# Shaping a minibinder against PhnG

The target is PhnG, a protein of the bacterial phosphonate C-P lyase system: MKREDINDLAQIVSLEKLEKLYKKIDEKYKVKVLTSPTEQTLLVPVKDPISGGEFYAGEVLVTSTIVQVEDVKGWSMVMDTNEKLSLYTAVLDACFEANILKNEIKSLLKEAKKSIEDKRKKLNRKVNSTRVSFDLM

The starting design is an 82-residue helical minibinder: HHYSDKAFEAIKKELESILEEFRELAKEKKSKGESLSDLIKELMRAIFSIIARAVIKGLSAEQIWKLIDMGVDVIEELEQAQ

Co-folded model of the target and the binder:
Amino acid sequence: MKREDINDLAQIVSLEKLEKLYKKIDEKYKVKVLTSPTEQTLLVPVKDPISGGEFYAGEVLVTSTIVQVEDVKGWSMVMDTNEKLSLYTAVLDACFEANILKNEIKSLLKEAKKSIEDKRKKLNRKVNSTRVSFDLM
Amino acid sequence: HHYSDKAFEAIKKELESILEEFRELAKEKKSKGESLSDLIKELMRAIFSIIARAVIKGLSAEQIWKLIDMGVDVIEELEQAQ
């Protein structure tokens, strides 16, 4: 698991679990909010394959935060207007880099990732259950 | 890649220009005895707009963190001036 994975994986964790971990961090370590949770609409650029020109095909709502845990900065950019998710994700990002509760963060995010993957496998197994196969590699 | 570095320099130059504009606006507001709190909030939005563009253009994590640090430094500067 790399630091770059924190922003993606934290968004699939229940907010309740993230809040519990955040409170544990905030209780023991110095957490400073450098930019409050900031909502914005981003324009999605799309390149026209025929003309080669760019145009905007849509809008995405995001919430972004920058924090500092002890002396280490963390940031987030999460989907939708979710200030708590943005704050908690930025704190986890900083802690992951600072090696603060890193194993607990990894465990939480791996559990969430495995849950999504297991859900996908059950869906694929249902589709594939009508096929006879053995000696497959 | 050379392409990624060229895009970074362009975005960095744009951020530098934006940061200098906010410094000048802060000097003007301070000379009038006005609060900087709304200006700092606008600066946060401008910084995140630049960071979002850097992400979309596929800049490296190192390049993005440099832009973040530049923006935060000016936020802290304006907060101290308040």
């Amino acid at each position: 698991m790399k630091r770059e994975d924190i922003n993606d994986l934290a968004q699939i964790v229940s907010l309740e679990k993230l809040e519990k971990l955040y409170k544990k961090i905030d209780e023991k370590y110095k957490v400073k909010v450098l930019t409050s949770p900031t909502e914005q609409t981003l324009l999605v650029p799309v390149k026209d394959p025929i003309s080669g020109g760019e145009f905007y095909a849509g809008e995405v709502l995001v919430t972004s935060t920058i924090v500092q845990v002890e002396d280490v900065k963390g940031w987030s950019m999460v989907m939708d207007t979710n200030e708590k998710l943005s704050l908690y994700t930025a704190v986890l990002d900083a802690c992951f880099e600072a090696n603060i509760l890193k194993n607990e963060i990894k465990s939480l995010l791996k559990e969430a990732k495995k849950s999504i993957e297991d859900k996908r496998k059950k869906l694929n197994r249902k589709v594939n259950s009508t096929r006879v196969s053995f000696d497959l590699m | 890649h050379h392409y990624s570095d060229k895009a970074f320099e362009a975005i960095k130059k744009e951020l530098e220009s934006i940061l200098e504009e906010f410094r000048e606006l802060a000097k003007e507001k301070k000379s009038k005895g006005e609060s900087l709190s709304d200006l700092i909030k606008e600066l946060m939005r401008a910084i995140f707009s630049i960071i979002a563009r850097a992400v979309i253009k596929g800049l490296s994590a190192e390049q993005i963190w440099k832009l973040i640090d530049m923006g935060v430094d000016v936020i802290e500067e304006l907060e101290q001036a308040q």

The site lies mostly on the target's β-strands. Binder helix 2 runs past target Thr35, Thr38, Leu42 and Pro45, while helix 3 covers target Ile66, Lys73 and Trp75. Every structure and outcome here is computed, and none is measured in a laboratory. Each variant is built on the running best and compared with it.

## Helix 2 along the strands

Against the starting design, p.Met44Leu + p.Ala61Ser is predicted to make a poorer binder. Binder Met44 rests on target Thr35, and binder Ala61 grazes target Glu4. The variant cannot be placed reliably on the target, so its contacts are unknown and neither swap can be singled out.

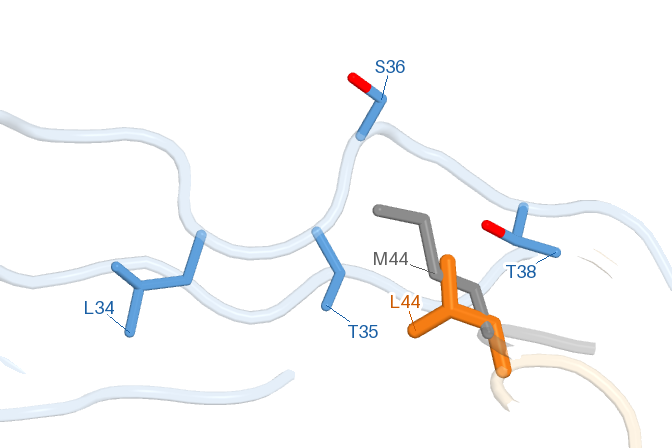
The swap p.Met44Leu near target Thr35 and Ser36, with the old side chain gray, the new one orange and target residues blue. The close-ups each come from a single predicted structure, whose polar contacts are dashed; the discussion ignores those that don't recur across predictions.

In the model, p.Ala52Gly renders the binder stickier toward the target, and it becomes the running best. The alanine's methyl group presses on target Leu42 and Met77, whereas glycine only brushes them. Binder Phe48 and Ser49 gain backbone hydrogen bonds to target Gln40, and binder Ile56 reaches target Leu42. Glycine usually costs a helix some stability, but here it probably lets the helix settle closer.

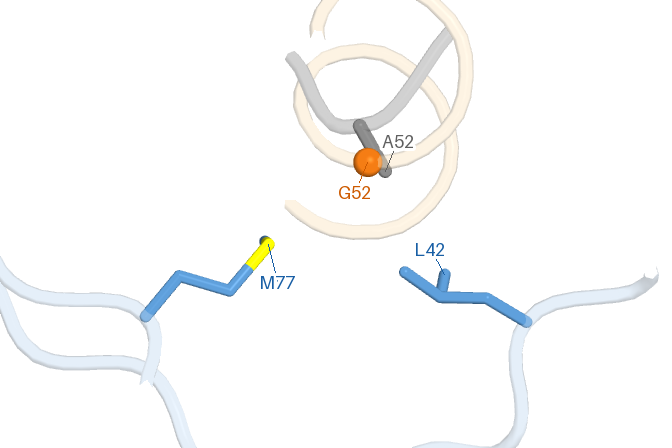
The swap p.Ala52Gly beside target Leu42 and Met77.

## Helix 3 and its neighbors

Computationally, the binder carrying p.Ile64Met binds far less favorably than the running best. Binder Ile64 lies against target Trp75, and with methionine no dependable complex emerges. A longer, more flexible chain may fit this space poorly, even though it is also hydrophobic.

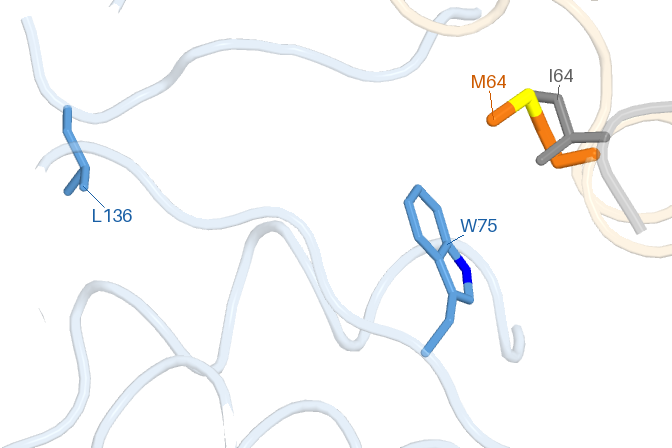
The swap p.Ile64Met near target Trp75 and Leu136.

The expectation is that p.Lys41Gln + p.Glu76Gln weakens binding. Binder Lys41 has no lasting contact with the target, and binder Glu76 only skims target Leu34. Both swaps remove a charge and the variant's placement is uncertain, but such sparse contacts do not explain the loss.

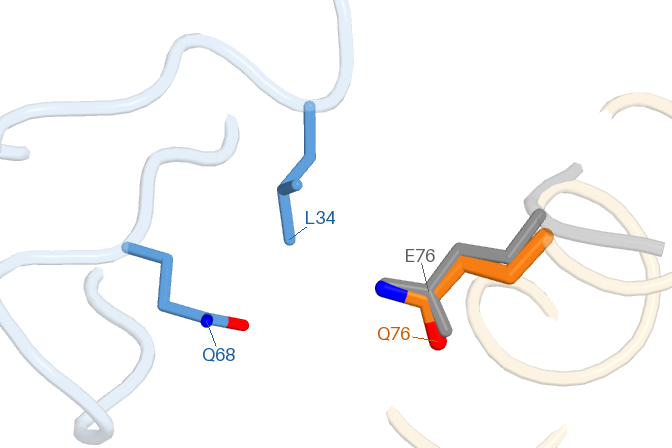
The swap p.Glu76Gln near target Leu34 and Gln68.

The pair p.Ile56Ser + p.Glu79Phe pushes predicted binding sharply downward. Binder Ile56 covers target Leu42 and Pro45, a nonpolar patch that a small, polar serine would probably leave exposed. Binder Glu79 merely grazes target Leu34. With no trustworthy model of the complex, the phenylalanine's share is unknown.

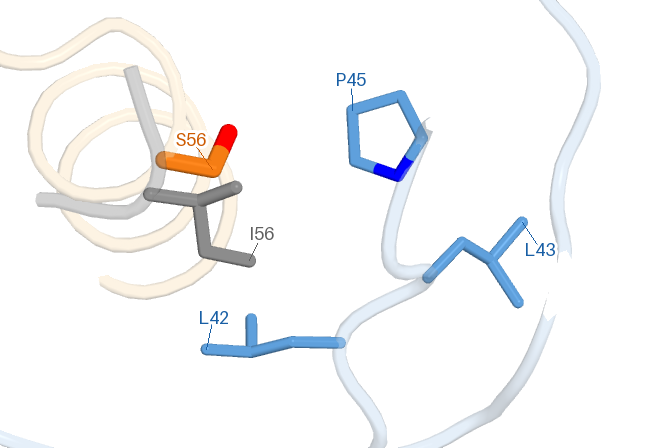
The swap p.Ile56Ser near target Leu42 and Pro45, with the variant laid onto the earlier design's pose.

Against the running best, p.Ala61Gly + p.Val72Pro is predicted to leave a much poorer binder. Binder Ala61 now sits against target Glu4, and binder Val72 against target Ile66 and Lys73. The variant finds no convincing position. Proline lacks the amide hydrogen that a helix needs, and glycine loosens the backbone, so either could disturb helix 3.

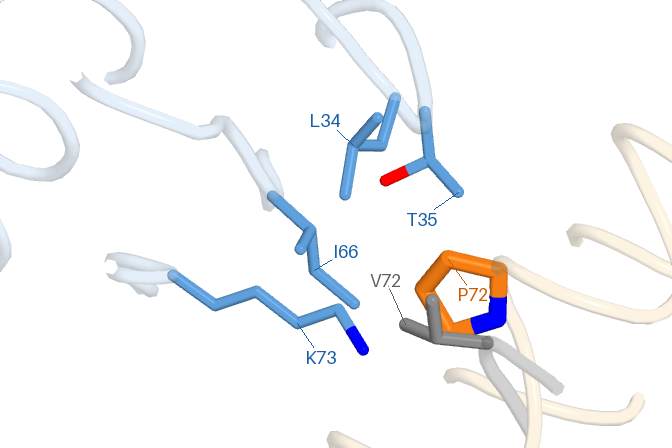
The swap p.Val72Pro near target Ile66 and Lys73.

## The strand face around target Thr35 and Ile66

In the model, p.Phe48Tyr + p.Glu79Tyr makes the binder far less sticky. Binder Phe48 nestles among target Thr35, Thr38, Ser64, Thr65 and Ile66, where an added hydroxyl needs both room and a partner. The other swap puts a bulky ring at the rim near target Leu34. No reliable complex shows which matters more.

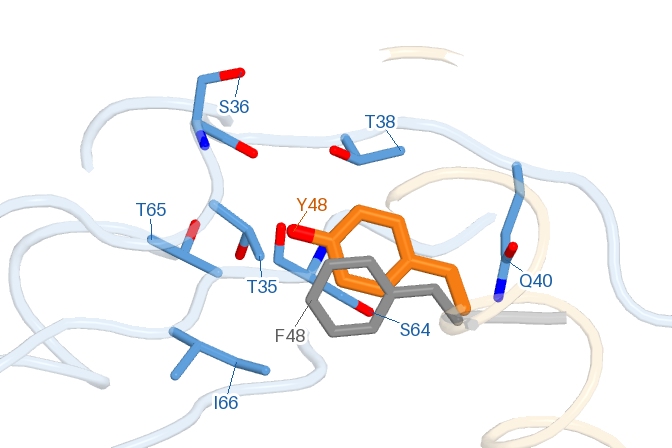
The swap p.Phe48Tyr near target Thr35, Ser64 and Ile66, with the variant laid onto the earlier design's pose.

Computationally, p.Phe48Tyr + p.Ala61Gln binds less favorably than the running best. The same tyrosine now comes with a longer side chain facing target Glu4, and again the binder's position is unresolved. The shared swap casts suspicion on tyrosine, although neither pair isolates it.

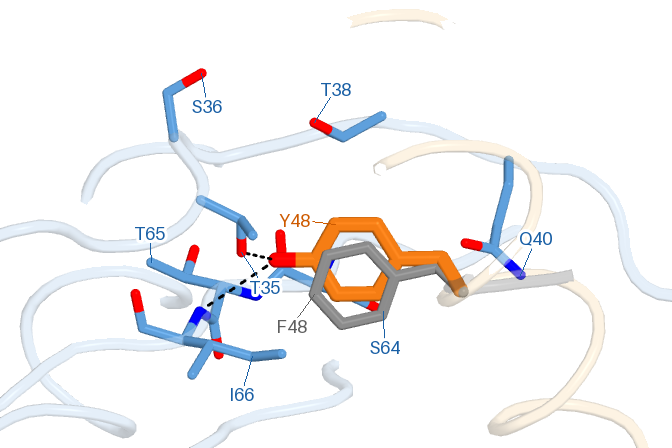
The swap p.Phe48Tyr among target Thr35, Thr38, Ser64 and Ile66.

Binding is expected to weaken greatly with p.Ile56Ser + p.Val72Ala. Both swaps trim nonpolar side chains, one over target Leu42 and Pro45, the other over target Ile66 and Lys73. No credible complex remains. Lost packing is a plausible cause, but it cannot be divided between the two positions.

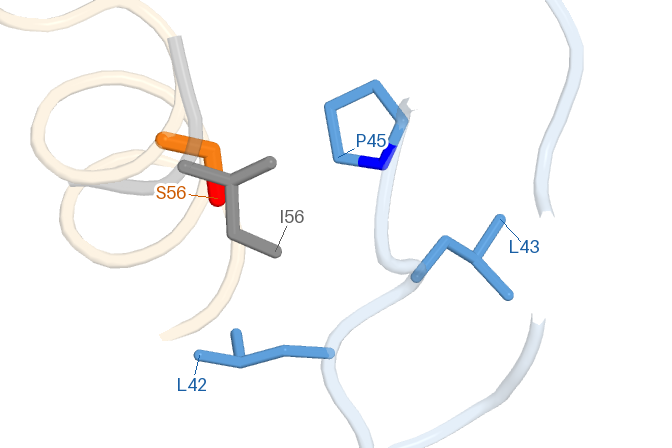
The swap p.Ile56Ser beside target Leu42, Leu43 and Pro45.

On its own, p.Phe48Ile drives predicted binding steeply downward. The flat ring spreads from target Thr35 to Ile66, while the isoleucine variant cannot be docked with any assurance. Isoleucine branches close to the backbone and may crowd the approach to target Gln40. Being hydrophobic is apparently not enough here.

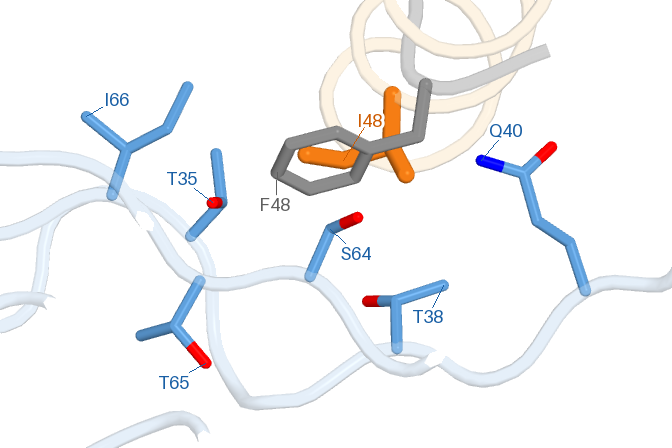
The swap p.Phe48Ile near target Thr35, Gln40 and Ile66.

## The helix junction and target Trp75

Against the running best, p.Arg53Gln + p.Ala61Ser is predicted to give a better binder, and both swaps are carried forward. Neither arginine nor glutamine at binder position 53 holds a steady contact, and Ser61 meets target Glu4 as alanine does. The contacts therefore do not explain the gain. Ser61 also appears in the first, poorer variant, so it is no guarantee of improvement.

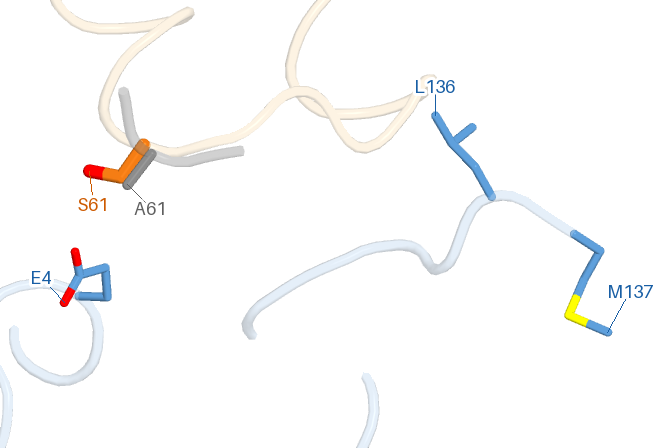
The swap p.Ala61Ser near target Glu4, Leu136 and Met137.

In the model, p.Ile64Val leaves the binder about as sticky as before, and it is not kept. Valine still touches target Trp75, and binder Val55 now joins it against that ring. Unlike methionine, valine preserves isoleucine's compact, branched shape, which may be why it is tolerated.

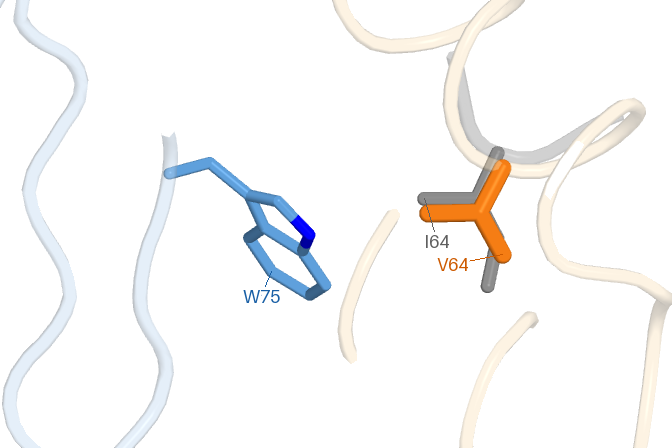
The swap p.Ile64Val against target Trp75.

Computationally, p.Ile64Val + p.Ile68Lys binds much less favorably than the running best. Binder Ile68 fits against target Ile66 and Trp75, and the variant has no reliable placement. Since the valine alone is neutral, lysine is the likely cause: burying its charge between nonpolar side chains would cost it the water that stabilizes it.

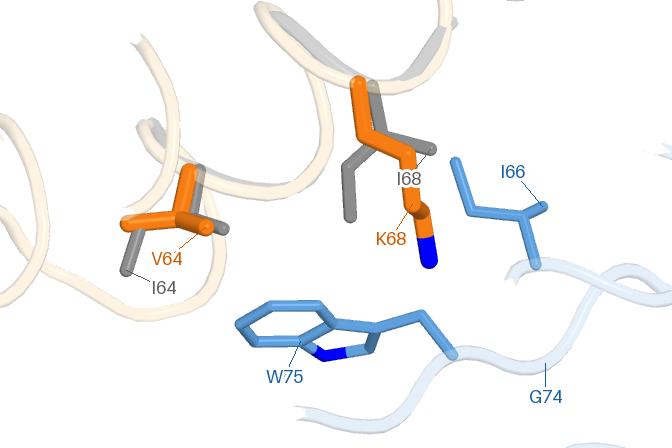
The swaps p.Ile64Val + p.Ile68Lys near target Ile66 and Trp75, with the variant laid onto the earlier design's pose.

## Helix 2 from target Thr35 to Pro45

The expectation is that p.Phe48Tyr alone weakens binding. Tyrosine keeps the ring's packing and adds hydrogen bonds to target Thr35 and the backbone of target Ile66. However, binder Ser49 loses its backbone hydrogen bond to target Gln40. The longer side chain may hold the helix slightly away, so new hydrogen bonds need not bring a net gain.

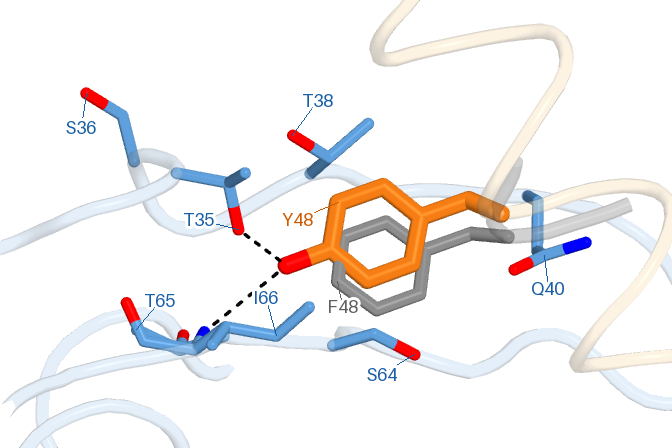
The swap p.Phe48Tyr near target Thr35, Gln40 and Ile66.

The pair p.Met44Glu + p.Ile56Leu pushes predicted binding strongly upward and becomes the running best. Binder Glu44 lies on target Thr35 as methionine does, while binder Leu56 keeps target Leu42 but loses Pro45. Glutamate may suit this polar edge, and leucine generally favors a helix more than isoleucine does. Still, the contacts do not account for so large a gain, and neither swap is tested alone.

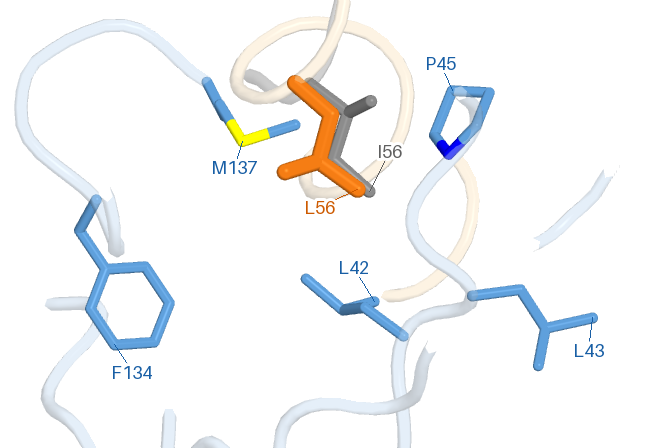
The swap p.Ile56Leu near target Leu42 and Pro45.

Against the running best, p.Phe48Asn is predicted to give a better binder, and it is carried forward. Asparagine gives up the packing on target Thr38, Thr65 and Ile66, but retains Ser64 and the backbone bond to Gln40, and it hydrogen-bonds to Thr35. Binder Gln53 gains a hydrogen bond to the backbone of target Leu43, binder Lys57 meets target Pro45, and binder Val72 meets target Leu34. Binder Ile64 leaves target Trp75.

A short amide may satisfy the target's threonine while letting the helix lie close, which neither bulky tyrosine nor branched, nonpolar isoleucine seems to manage. Those swaps are made on earlier designs, however, so the comparison is imperfect.

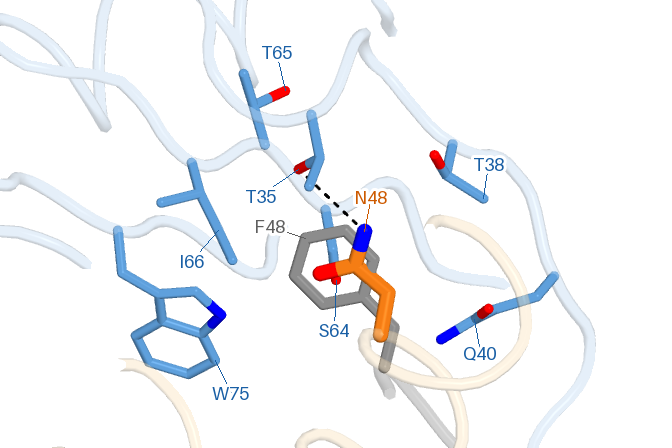
The swap p.Phe48Asn among target Thr35, Gln40 and Ser64.

## The rim of the interface

In the model, p.Ile64Val + p.Glu76Ala makes the binder neither more nor less sticky, and the running best stands. Binder position 64 now has no regular target contact with either side chain. Alanine drops Glu76's glancing contacts with target Lys32, Leu34 and Gln68, while binder Ser61 gains a hydrogen bond to target Glu4. These small changes appear to matter little or to cancel.

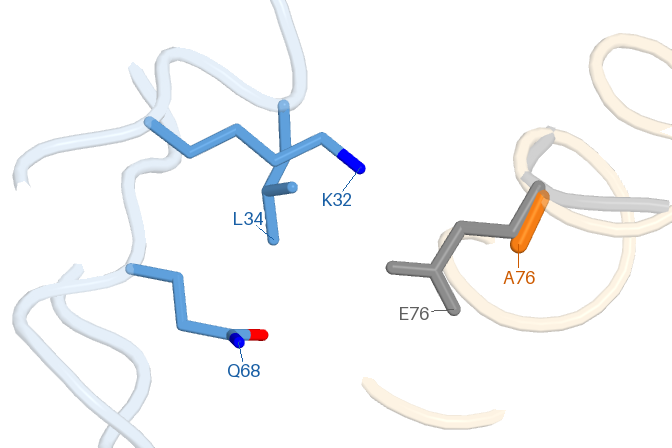
The swap p.Glu76Ala near target Lys32, Leu34 and Gln68.

Computationally, p.Ser60Val binds comparably to the running best and is not kept. Binder Ser60 sits in a loop without a stable target contact, and valine just reaches target Leu136 and Met137. So light a touch at the end of the target chain probably buries too little surface to help.

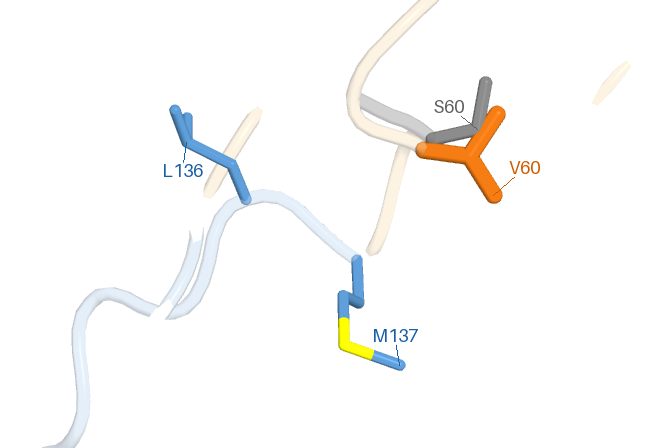
The swap p.Ser60Val near target Leu136 and Met137.

## The whole interface

The best design overall carries p.Met44Glu + p.Phe48Asn + p.Ala52Gly + p.Arg53Gln + p.Ile56Leu + p.Ala61Ser. It is predicted to bind far better than the start, with a confidently modelled interface.

Its sequence is: HHYSDKAFEAIKKELESILEEFRELAKEKKSKGESLSDLIKELERAINSIIGQAVLKGLSSEQIWKLIDMGVDVIEELEQAQ

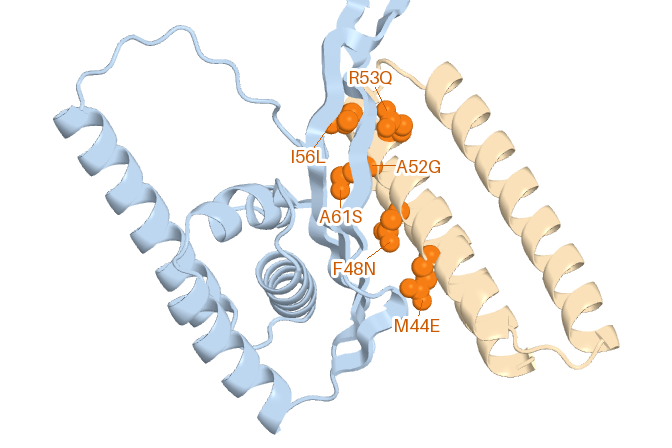
The final complex, with the target pale blue, the binder pale orange and the side chains that differ from the start shown as orange spheres.

The predictions favor a helix 2 that lies close to the target's strands and offers them polar partners. Glycine at binder position 52 appears to make room, and a short amide at 48 hydrogen-bonds to target Thr35. In the final model, binder Glu44, Arg45 and Gln53 bond to the target backbone at Ser36, Glu39 and Leu43, respectively, while binder Asn48 and Ser49 make backbone bonds with target Gln40.

The nonpolar patches favor aliphatic side chains. Binder Leu56 covers target Leu42 and Pro45, binder Ile51, Val55 and Ile68 surround target Trp75, and binder Ile68 and Val72 cover target Ile66. Binder Trp65 also rests on target Trp75, and binder Asp69 forms a salt bridge with target Lys73, although neither is varied here.

The predictions argue against tyrosine or isoleucine at binder position 48, methionine at 64 and lysine at 68. On the weaker evidence of paired swaps, they also discourage serine at 56, proline or alanine at 72, and aromatic rings at 79.